# Editing a nanobody against a Terriglobia (2Fe-2S)-binding protein

The target is a (2Fe-2S)-binding protein from Terriglobia: MPLVKVGSRSELPPGAMAGVTAGGSTLVLCHANGEVHALEGVCPHREGPLAHGALHGNWIVCPWHAWEFDCVTGANDYNPEIRLKKYAVTIQDDDIFVDLS

The starting nanobody, numbered sequentially along its chain: QVQLQESGGGLVQAGSSLRLACAATGSISNIVETGWYRQAPGKQRGMVAIIKSDGSTDYADSVKGRFTISRDNAKNTVYLQMNSLKPEDTATYYCHALKVLREPDYIAELSYWGQGTQVTVSS

Predicted complex (target, then binder):
């Protein structure tokens, strides 16, 4: 399972999100509650770019239709059976790595 | 880090003008785009106007001809001149800046947002 570098922790302060294109994948990174999470970066409703929305606590708010997803679990707030794919995150020094497989 | 501070919002009558300002501080190199977004209660946050580092601009159709975005590079400040304001322009207006980092293995888009400034247009 390849780990791919997707950012640096110094560029993702608490409460921040970033959009990343790496290895053919579109991701959103979130720094919430002292942890960095990596998820599918495209909203499943109408393909909205999640990284351009807001992060309220753990909740990613899609900028197009305001669907909310928990960045910890990936689950939608209204229907928890709707989930963003989560990716395992490894941080080494300042580097953020994600397992894209 | 980039900090964005909005100013210039307020309560005005329909047909009035307002000028919003967004001052950027911090590590502001590699910002490729700055713009204004707005969100009314119950609506999506949506693009109003953007200005790119090359000076090119784009506007939402609903504001074309009424709003003008401009930049003062000496002050690191972007302005939104809002003329002929309508009640439907009522919203919280957010400044947004986009940095792009190009690395050998990935491209990152880092978004920075201001806290927002309220614009209320009464009929």
């Amino acid at each position: 399972m390849p780990l791919v570098k997707v950012g640096s922790r110094s560029e993702l302060p608490p409460g921040a999100m970033a959009g990343v294109t790496a290895g053919g994948s579109t991701l959103v990174l979130c720094h919430a509650n002292g942890e960095v999470h990596a998820l599918e970066g495209v909203c499943p409703h109408r393909e909205g770019p999640l990284a351009h929305g807001a992060l309220h606590g753990n909740w990613i708010v899609c900028p197009w239709h305001a669907w909310e997803f928990d960045c910890v679990t990936g689950a939608n707030d209204y229907n928890p059976e709707i989930r963003l794919k989560k990716y395992a995150v490894t941080i080494q020094d300042d580097d953020i790595f994600v397992d894209l497989s | 880090q980039v900090q964005l501070q909005e100013s210039g919002g307020g309560l005005v009558q329909a047909g009035s003008s307002l000028r919003l300002a967004c001052a950027a501080t911090g590590s502001i190199s590699n910002i490729v785009e700055t713009g204004w977004y707005r969100q009314a209660p119950g609506k999506q946050r949506g693009m109003v106007a953007i200005i790119k580092s090359d000076g090119s601009t784009d506007y939402a159709d609903s504001v074309k001809g009424r709003f003008t975005i401009s930049r003062d590079n000496a002050k690191n400040t972007v302005y939104l001149q809002m003329n002929s304001l309508k009640p439907e322009d009522t919203a919280t207006y957010y400044c947004h800046a986009l940095k792009v980092l190009r690395e050998p293995d990935y491209i990152a888009e880092l978004s920075y947002w201001g806290q927002g400034t309220q614009v209320t247009v009464s009929s």

All structures and effects on binding described here come from computation, not measurement.

Round 1. The binder's CDR3 takes two edits, Y to E at position 106 and E to L at position 109. Y106 lies against target K5, V6, G7, V20 and A22, while E109 pairs its backbone with target G19 and hydrogen-bonds to target H52. Relative to the starting design, our first parent, the pair is predicted to be detrimental to binding. The variant cannot be placed reliably on the target. A charge on that largely nonpolar patch could be the trouble, but the edits are not separable.

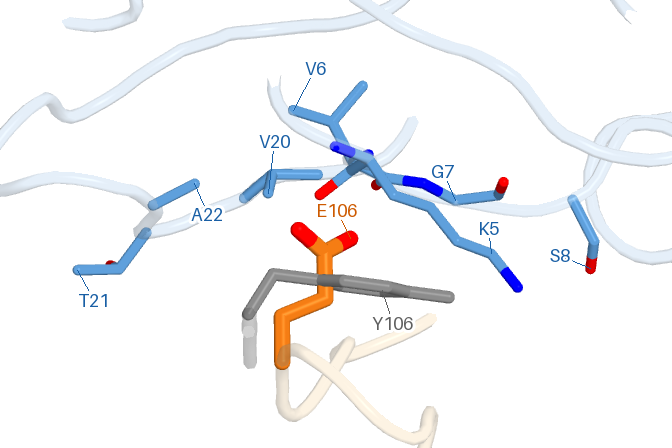
Y to E at position 106, laid onto the parent's pose, with the old side chain gray, the new one orange and target residues, including K5, V6, V20 and A22, blue. Only one of the repeated predictions is pictured each time, with dashes for its possible hydrogen bonds; the text goes by what most predictions agree on, which may be fewer bonds.

Round 2. The edits are D to I at position 105 and Y to K at position 106. D105 only grazes target V4, K5 and A22, beside the patch Y106 covers. This variant is predicted to bind worse, and the parent stays. With no dependable pose there are no new contacts to read, though lysine is presumably a poor substitute for a broad ring.

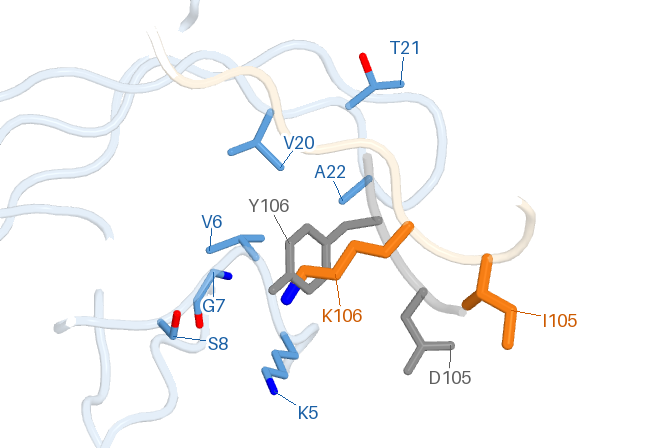
D to I at position 105 and Y to K at position 106, laid onto the parent's pose near target K5, V6, V20 and A22.

Round 3. Next is S to N at position 111, where the CDR3 serine scarcely reaches target M17, A51 and H52. Predicted binding improves greatly, and this becomes the parent. N111 makes a main-chain hydrogen bond with target M17 and also bonds to the backbone of target A51. Elsewhere, binder Q1 meets target E11, binder K99 forms a salt bridge with it, and binder L110 settles against target A18. The longer amide seems to span a gap that serine cannot, seating the whole loop.

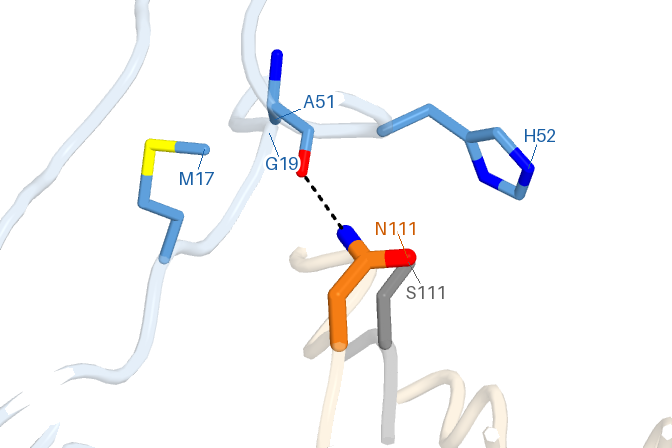
S to N at position 111, with target M17, G19, A51 and H52.

Round 4. Y to F at position 106 comes with Y to H at position 112. Y106 still covers the patch around target V6, and Y112 rests on target E11 and P13, hydrogen-bonding to both backbone and side chain of E11. Modelled engagement wanes sharply, so neither edit is kept. No trustworthy pose emerges. Both edits preserve an aromatic ring, which suggests that tyrosine's hydroxyl or reach matters at one or both sites.

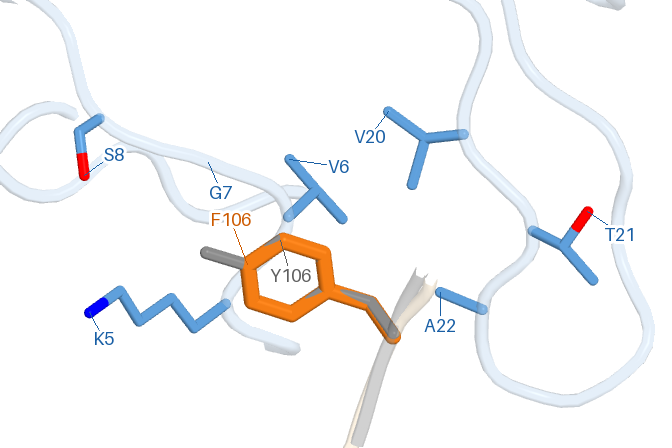
Y to F at position 106, with target K5, V6, G7, V20 and A22.

Round 5. Here we have S to N at position 27, in CDR1, and Y to S at position 106. S27 just brushes target E11, and Y106 spans its patch from target K5 to A22. The combination is expected to harm binding and is dropped. N27 does hydrogen-bond to target E11, S106 bonds to the target K5 backbone while touching V6 and A22, and binder E103 gains a salt bridge to target K5. These polar gains apparently fail to repay lost packing, including that of position 106 on target G7 and V20 and of binder Y112 on target E11.

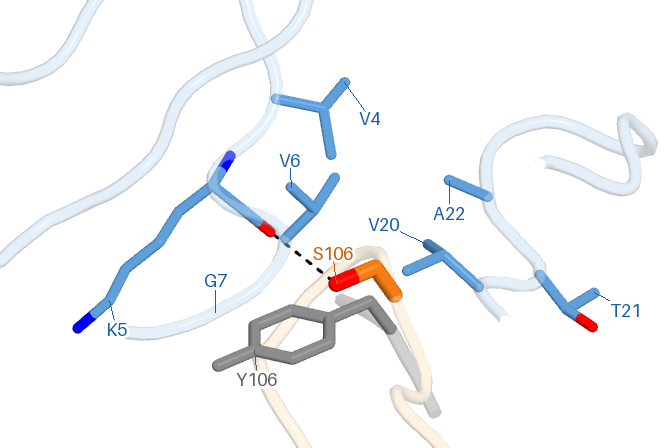
Y to S at position 106, with target K5, V6, G7, V20 and A22.

Round 6. The edits are S to F at position 27, at the fringe of target E11, and Y to G at position 106, over target V6 and its neighbours. The variant is predicted to bind far worse, and the parent stands. It finds no convincing placement. Glycine removes the ring and may loosen CDR3, while phenylalanine brings nonpolar bulk near a carboxylate, so either could be responsible.

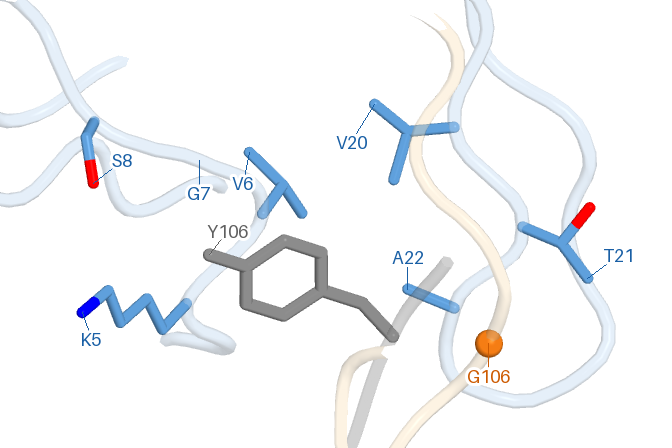
Y to G at position 106, laid onto the parent's pose near target K5, V6, G7, V20 and A22.

Round 7. Now take A to V at position 108, where alanine makes only glancing contact with target V6, G19 and V20. Predicted binding worsens greatly, and the edit is not carried forward. The pose is too uncertain to show why, but the loop as it sits in this parent may not accommodate a branched side chain.

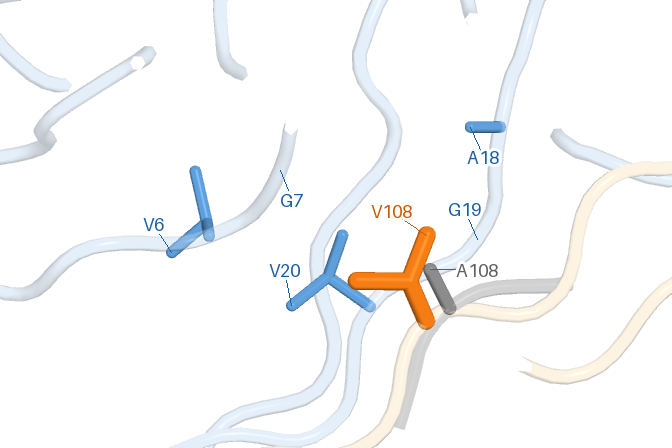
A to V at position 108, with target V6, A18, G19 and V20.

Round 8. N to G at position 30 accompanies L to Y at position 110. N30, in CDR1, has no consistent target contact, and L110 leans on target E11 and A18. Computed engagement intensifies greatly, giving a new parent. Y110 keeps those contacts, adds target L12 and hydrogen-bonds to the backbone of target S8, while binder K99 now also packs against target E11. G30 still makes no steady contact. Tyrosine, offering both a ring and a hydroxyl, is the likelier contributor, although this round does not isolate it.

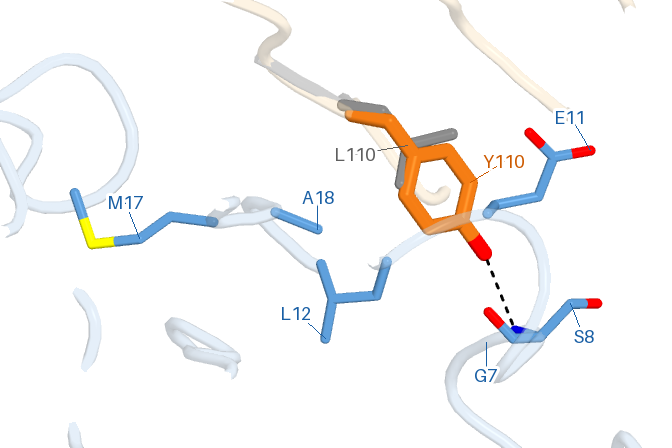
L to Y at position 110, with target S8, E11, L12 and A18.

Round 9. The edit is Y to N at position 112, replacing the ring that lies on target E11 and P13 and hydrogen-bonds to E11. Against the parent, it is predicted to be detrimental to binding and is set aside. N112 holds no steady contact, and binder Q1 loses its grip on target E11, though binder N111 gains a bond to the target M17 backbone. Asparagine is polar but seems too short for this job.

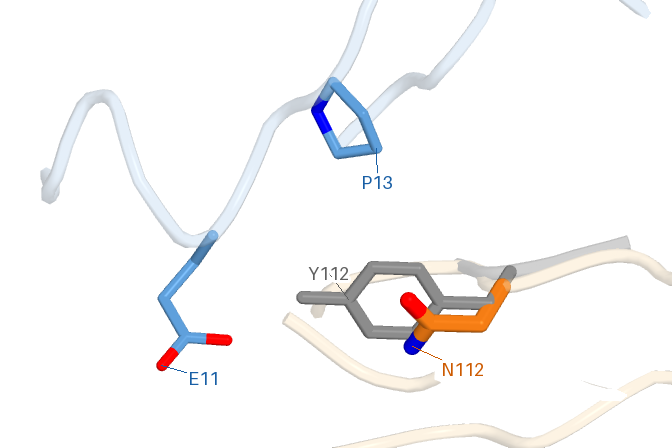
Y to N at position 112, with target E11 and P13.

Round 10. Y to I at position 112 replaces the same tyrosine on target E11 and P13. This variant is expected to bind much worse, so Y112 stays. Isoleucine touches target P13 but gives up the E11 interactions, and binder Q1 again lets go of that glutamate. Taken with asparagine, this suggests the site needs reach, packing and hydrogen bonding in a single side chain.

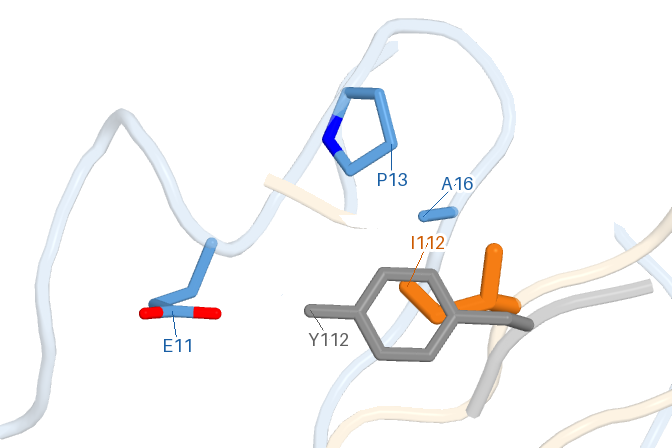
Y to I at position 112, with target E11, P13 and A16.

Round 11. Consider Y to W at position 106, where tyrosine contacts target K5, V6, G7, V20 and A22. Binding is predicted to worsen greatly, and the parent is retained. Tryptophan keeps most of the patch and bonds to the target K5 backbone, but loses V20. Binder L101 and Y112 also lose packing on target E11, and Y112 on target P13. The larger ring may fit locally only by displacing the rest of CDR3.

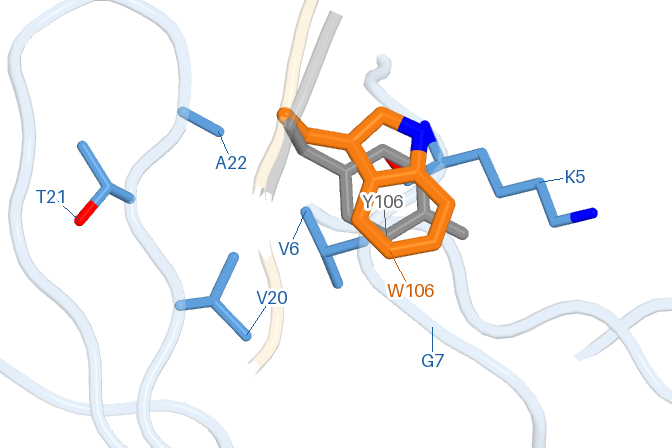
Y to W at position 106, with target K5, V6, G7, V20 and A22.

Round 12. D to L at position 105 alters a residue that now just skims target T21, A22 and G23. Modelled engagement wanes, and aspartate stays. Leucine is equally peripheral, and binder Q1 loses its backbone hydrogen bond to target E11. The local contacts do not explain the result, though an exposed loop position may simply prefer a polar residue.

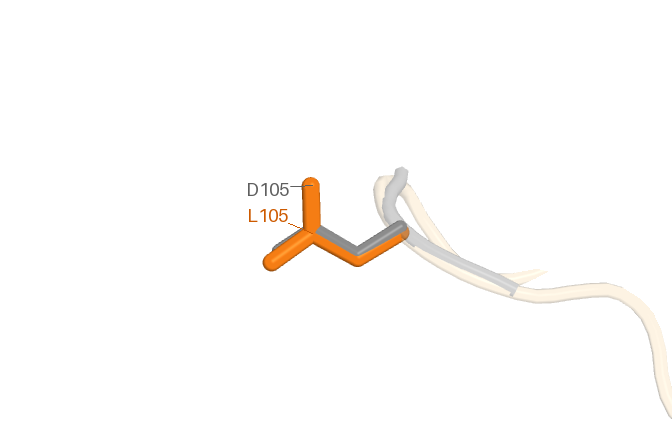
D to L at position 105, with no target residue near enough to draw.

Round 13. The edits are K to R at position 99 and I to L at position 107. K99 packs against target E11 and forms a salt bridge with it, and I107 pairs its backbone with target T21. Together they are expected to be unfavorable for binding, and the parent remains. The salt bridge and backbone bond both survive, but R99 lacks lysine's packing. That could be the cost, as could losing isoleucine's preference for an extended strand.

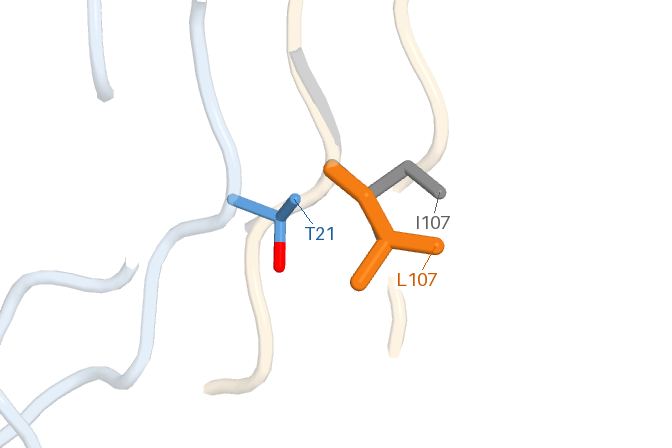
I to L at position 107, with target T21.

Round 14. A to V at position 108 returns, now on the parent carrying G30 and Y110, with alanine still barely reaching target V6, G19 and V20. The variant is predicted to bind better, and it becomes the parent. V108 nestles against target V20, binder S27 hydrogen-bonds to target E11, and binder H96 meets target H52. In exchange, binder Y106 leaves target G7 and V20, and binder L101 leaves target E11. The same edit fares very badly in round 7, so context matters: perhaps Y110 seats the loop so that valine fills a gap.

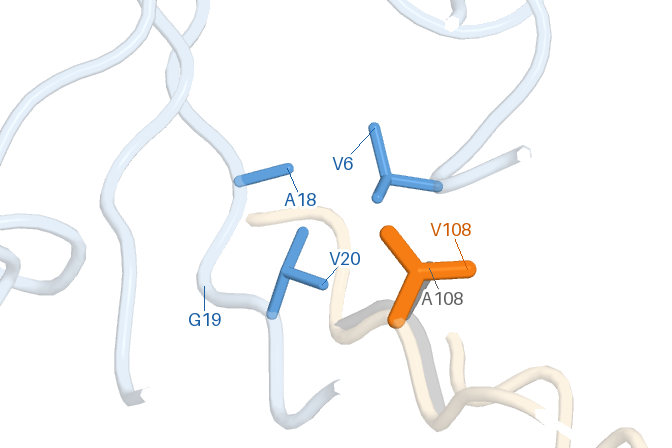
A to V at position 108, with target V6, A18, G19 and V20.

Round 15. Next comes Y to L at position 110, restoring the original residue where tyrosine bonds to the target S8 backbone and lies on target E11 and A18. Predicted binding worsens greatly, so Y110 is kept. No reliable pose remains. This isolates the tyrosine's importance in this parent, and since L110 with V108 fares badly with either N30 or G30, the valine's benefit appears to depend on Y110.

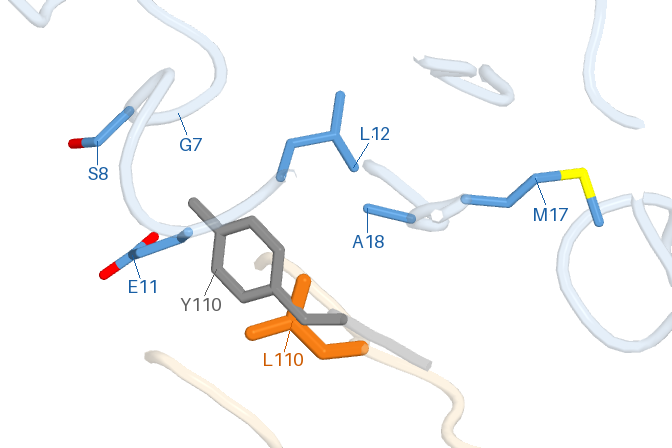
Y to L at position 110, with target S8, E11, L12 and A18.

Round 16. E to S at position 109 is paired with Y to N at position 110. E109 holds target G19 through its backbone, and Y110 engages target S8, E11 and A18. Computed engagement falls steeply, and both edits are dropped. S109 keeps the G19 pairing and adds a further bond there, but N110 only brushes its site. Binder Q1, Y37 and Q44 also lose contacts, with target E11, H52 and C62 respectively. Given round 15, the missing ring is the likelier cause.

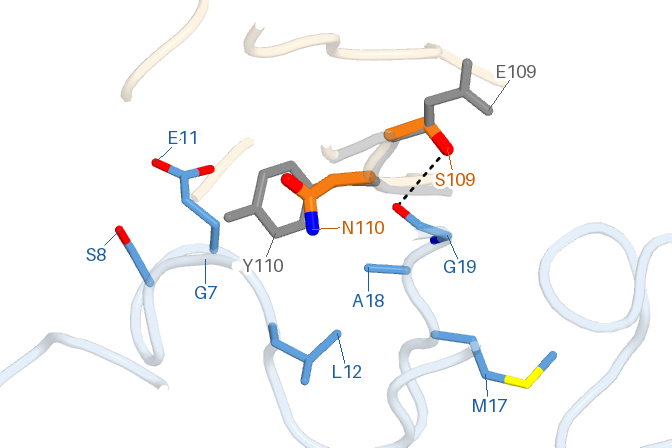
E to S at position 109 and Y to N at position 110, with target S8, E11, A18 and G19.

Round 17. E to K at position 109 reverses the charge of the residue paired with target G19. It is predicted to be neutral for binding, and the parent keeps E109. The backbone bond persists, and binder R45 gains a hydrogen bond to the target G53 backbone. Tolerance of either charge suggests that this position works mainly through its main chain.

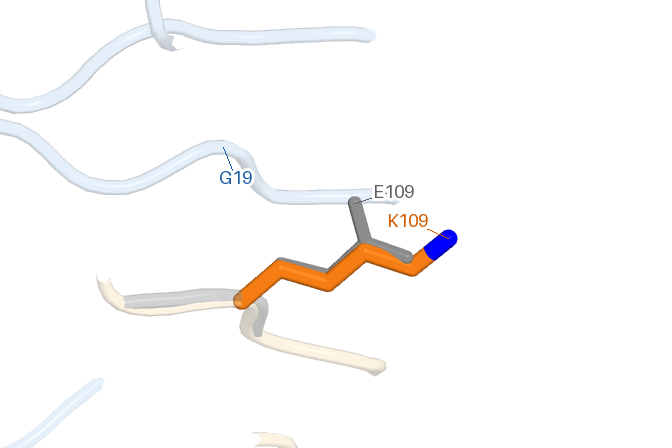
E to K at position 109, with target G19.

Round 18. The edits are S to A at position 27 and K to H at position 99. Both old residues hold target E11, serine by a hydrogen bond and lysine by a salt bridge. The variant is predicted to bind far worse and is discarded. Neither new residue keeps a steady contact, and hydrogen bonds vanish from binder Y37 to target H52 and from binder Q44 to target C62 and P63. Alanine has no hydroxyl and histidine is shorter than lysine and mostly uncharged, so both plausibly fail the carboxylate, in unknown proportion.

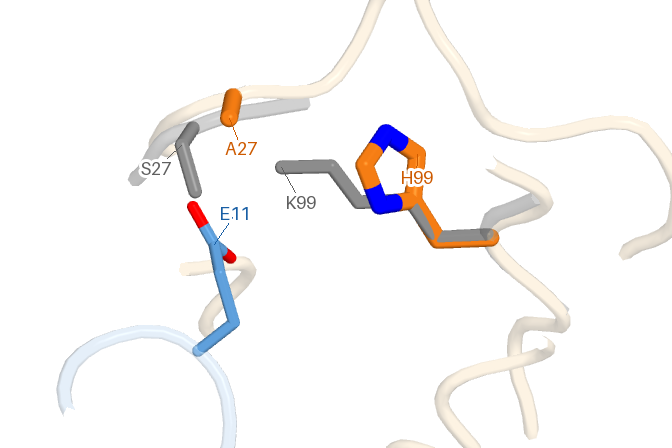
S to A at position 27 and K to H at position 99, with target E11.

Round 19. Here Y to E at position 106 is made alone, with tyrosine now resting on target K5, V6 and A22. Binding is expected to worsen, and the parent stands. E106 touches target V20 and A22 but not K5 or V6. Binder E103 gains a salt bridge to target K5, yet binder S27, Y37 and Q44 lose hydrogen bonds to target E11, H52 and C62 respectively. Glutamate seems to cover this patch poorly, with effects across the interface.

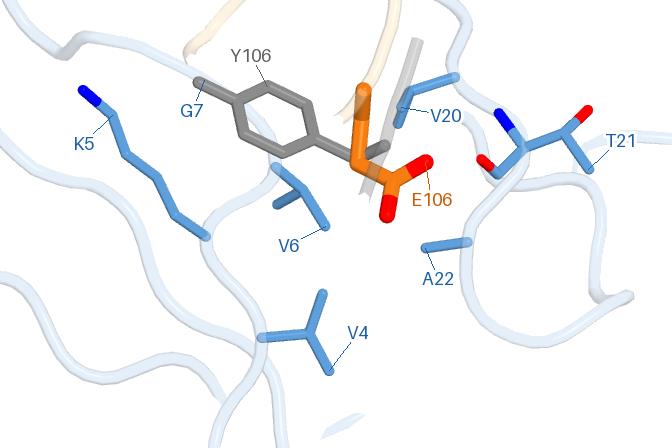
Y to E at position 106, with target K5, V6, V20 and A22.

The best design is the one from round 14, predicted to bind far better than the start and modelled with a confident interface. It carries N to G at position 30, A to V at position 108, L to Y at position 110 and S to N at position 111.

Its sequence: QVQLQESGGGLVQAGSSLRLACAATGSISGIVETGWYRQAPGKQRGMVAIIKSDGSTDYADSVKGRFTISRDNAKNTVYLQMNSLKPEDTATYYCHALKVLREPDYIVEYNYWGQGTQVTVSS

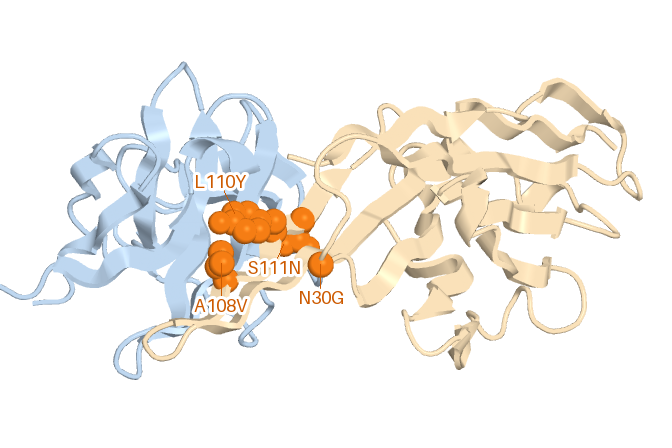
The final complex, with the target pale blue, the binder pale orange and side chains that differ from the start as orange spheres.

The predictions favor a CDR3 that runs alongside a target strand, with binder positions 107, 109 and 111 pairing backbones with target T21, G19 and M17. Position 109 accepts either charge, while 111 benefits from an amide that reaches target A51 and H52. Tyrosine is favored at 106, over the patch around target V6; at 110, between target S8, E11 and A18; and at 112, against target E11. That glutamate is a hub, also held by binder Q1, S27 and the positive charge of K99. Binder Y37 and H96 add support at target H52, as does binder Q44 at target C62, P63 and A66.

Valine at 108 is favored against target V20, but only in the design that has Y110. The predictions argue against shrinking any of the three CDR3 tyrosines, putting a charge or a larger ring at 106, placing leucine at the peripheral position 105, or stripping target E11 of its polar partners.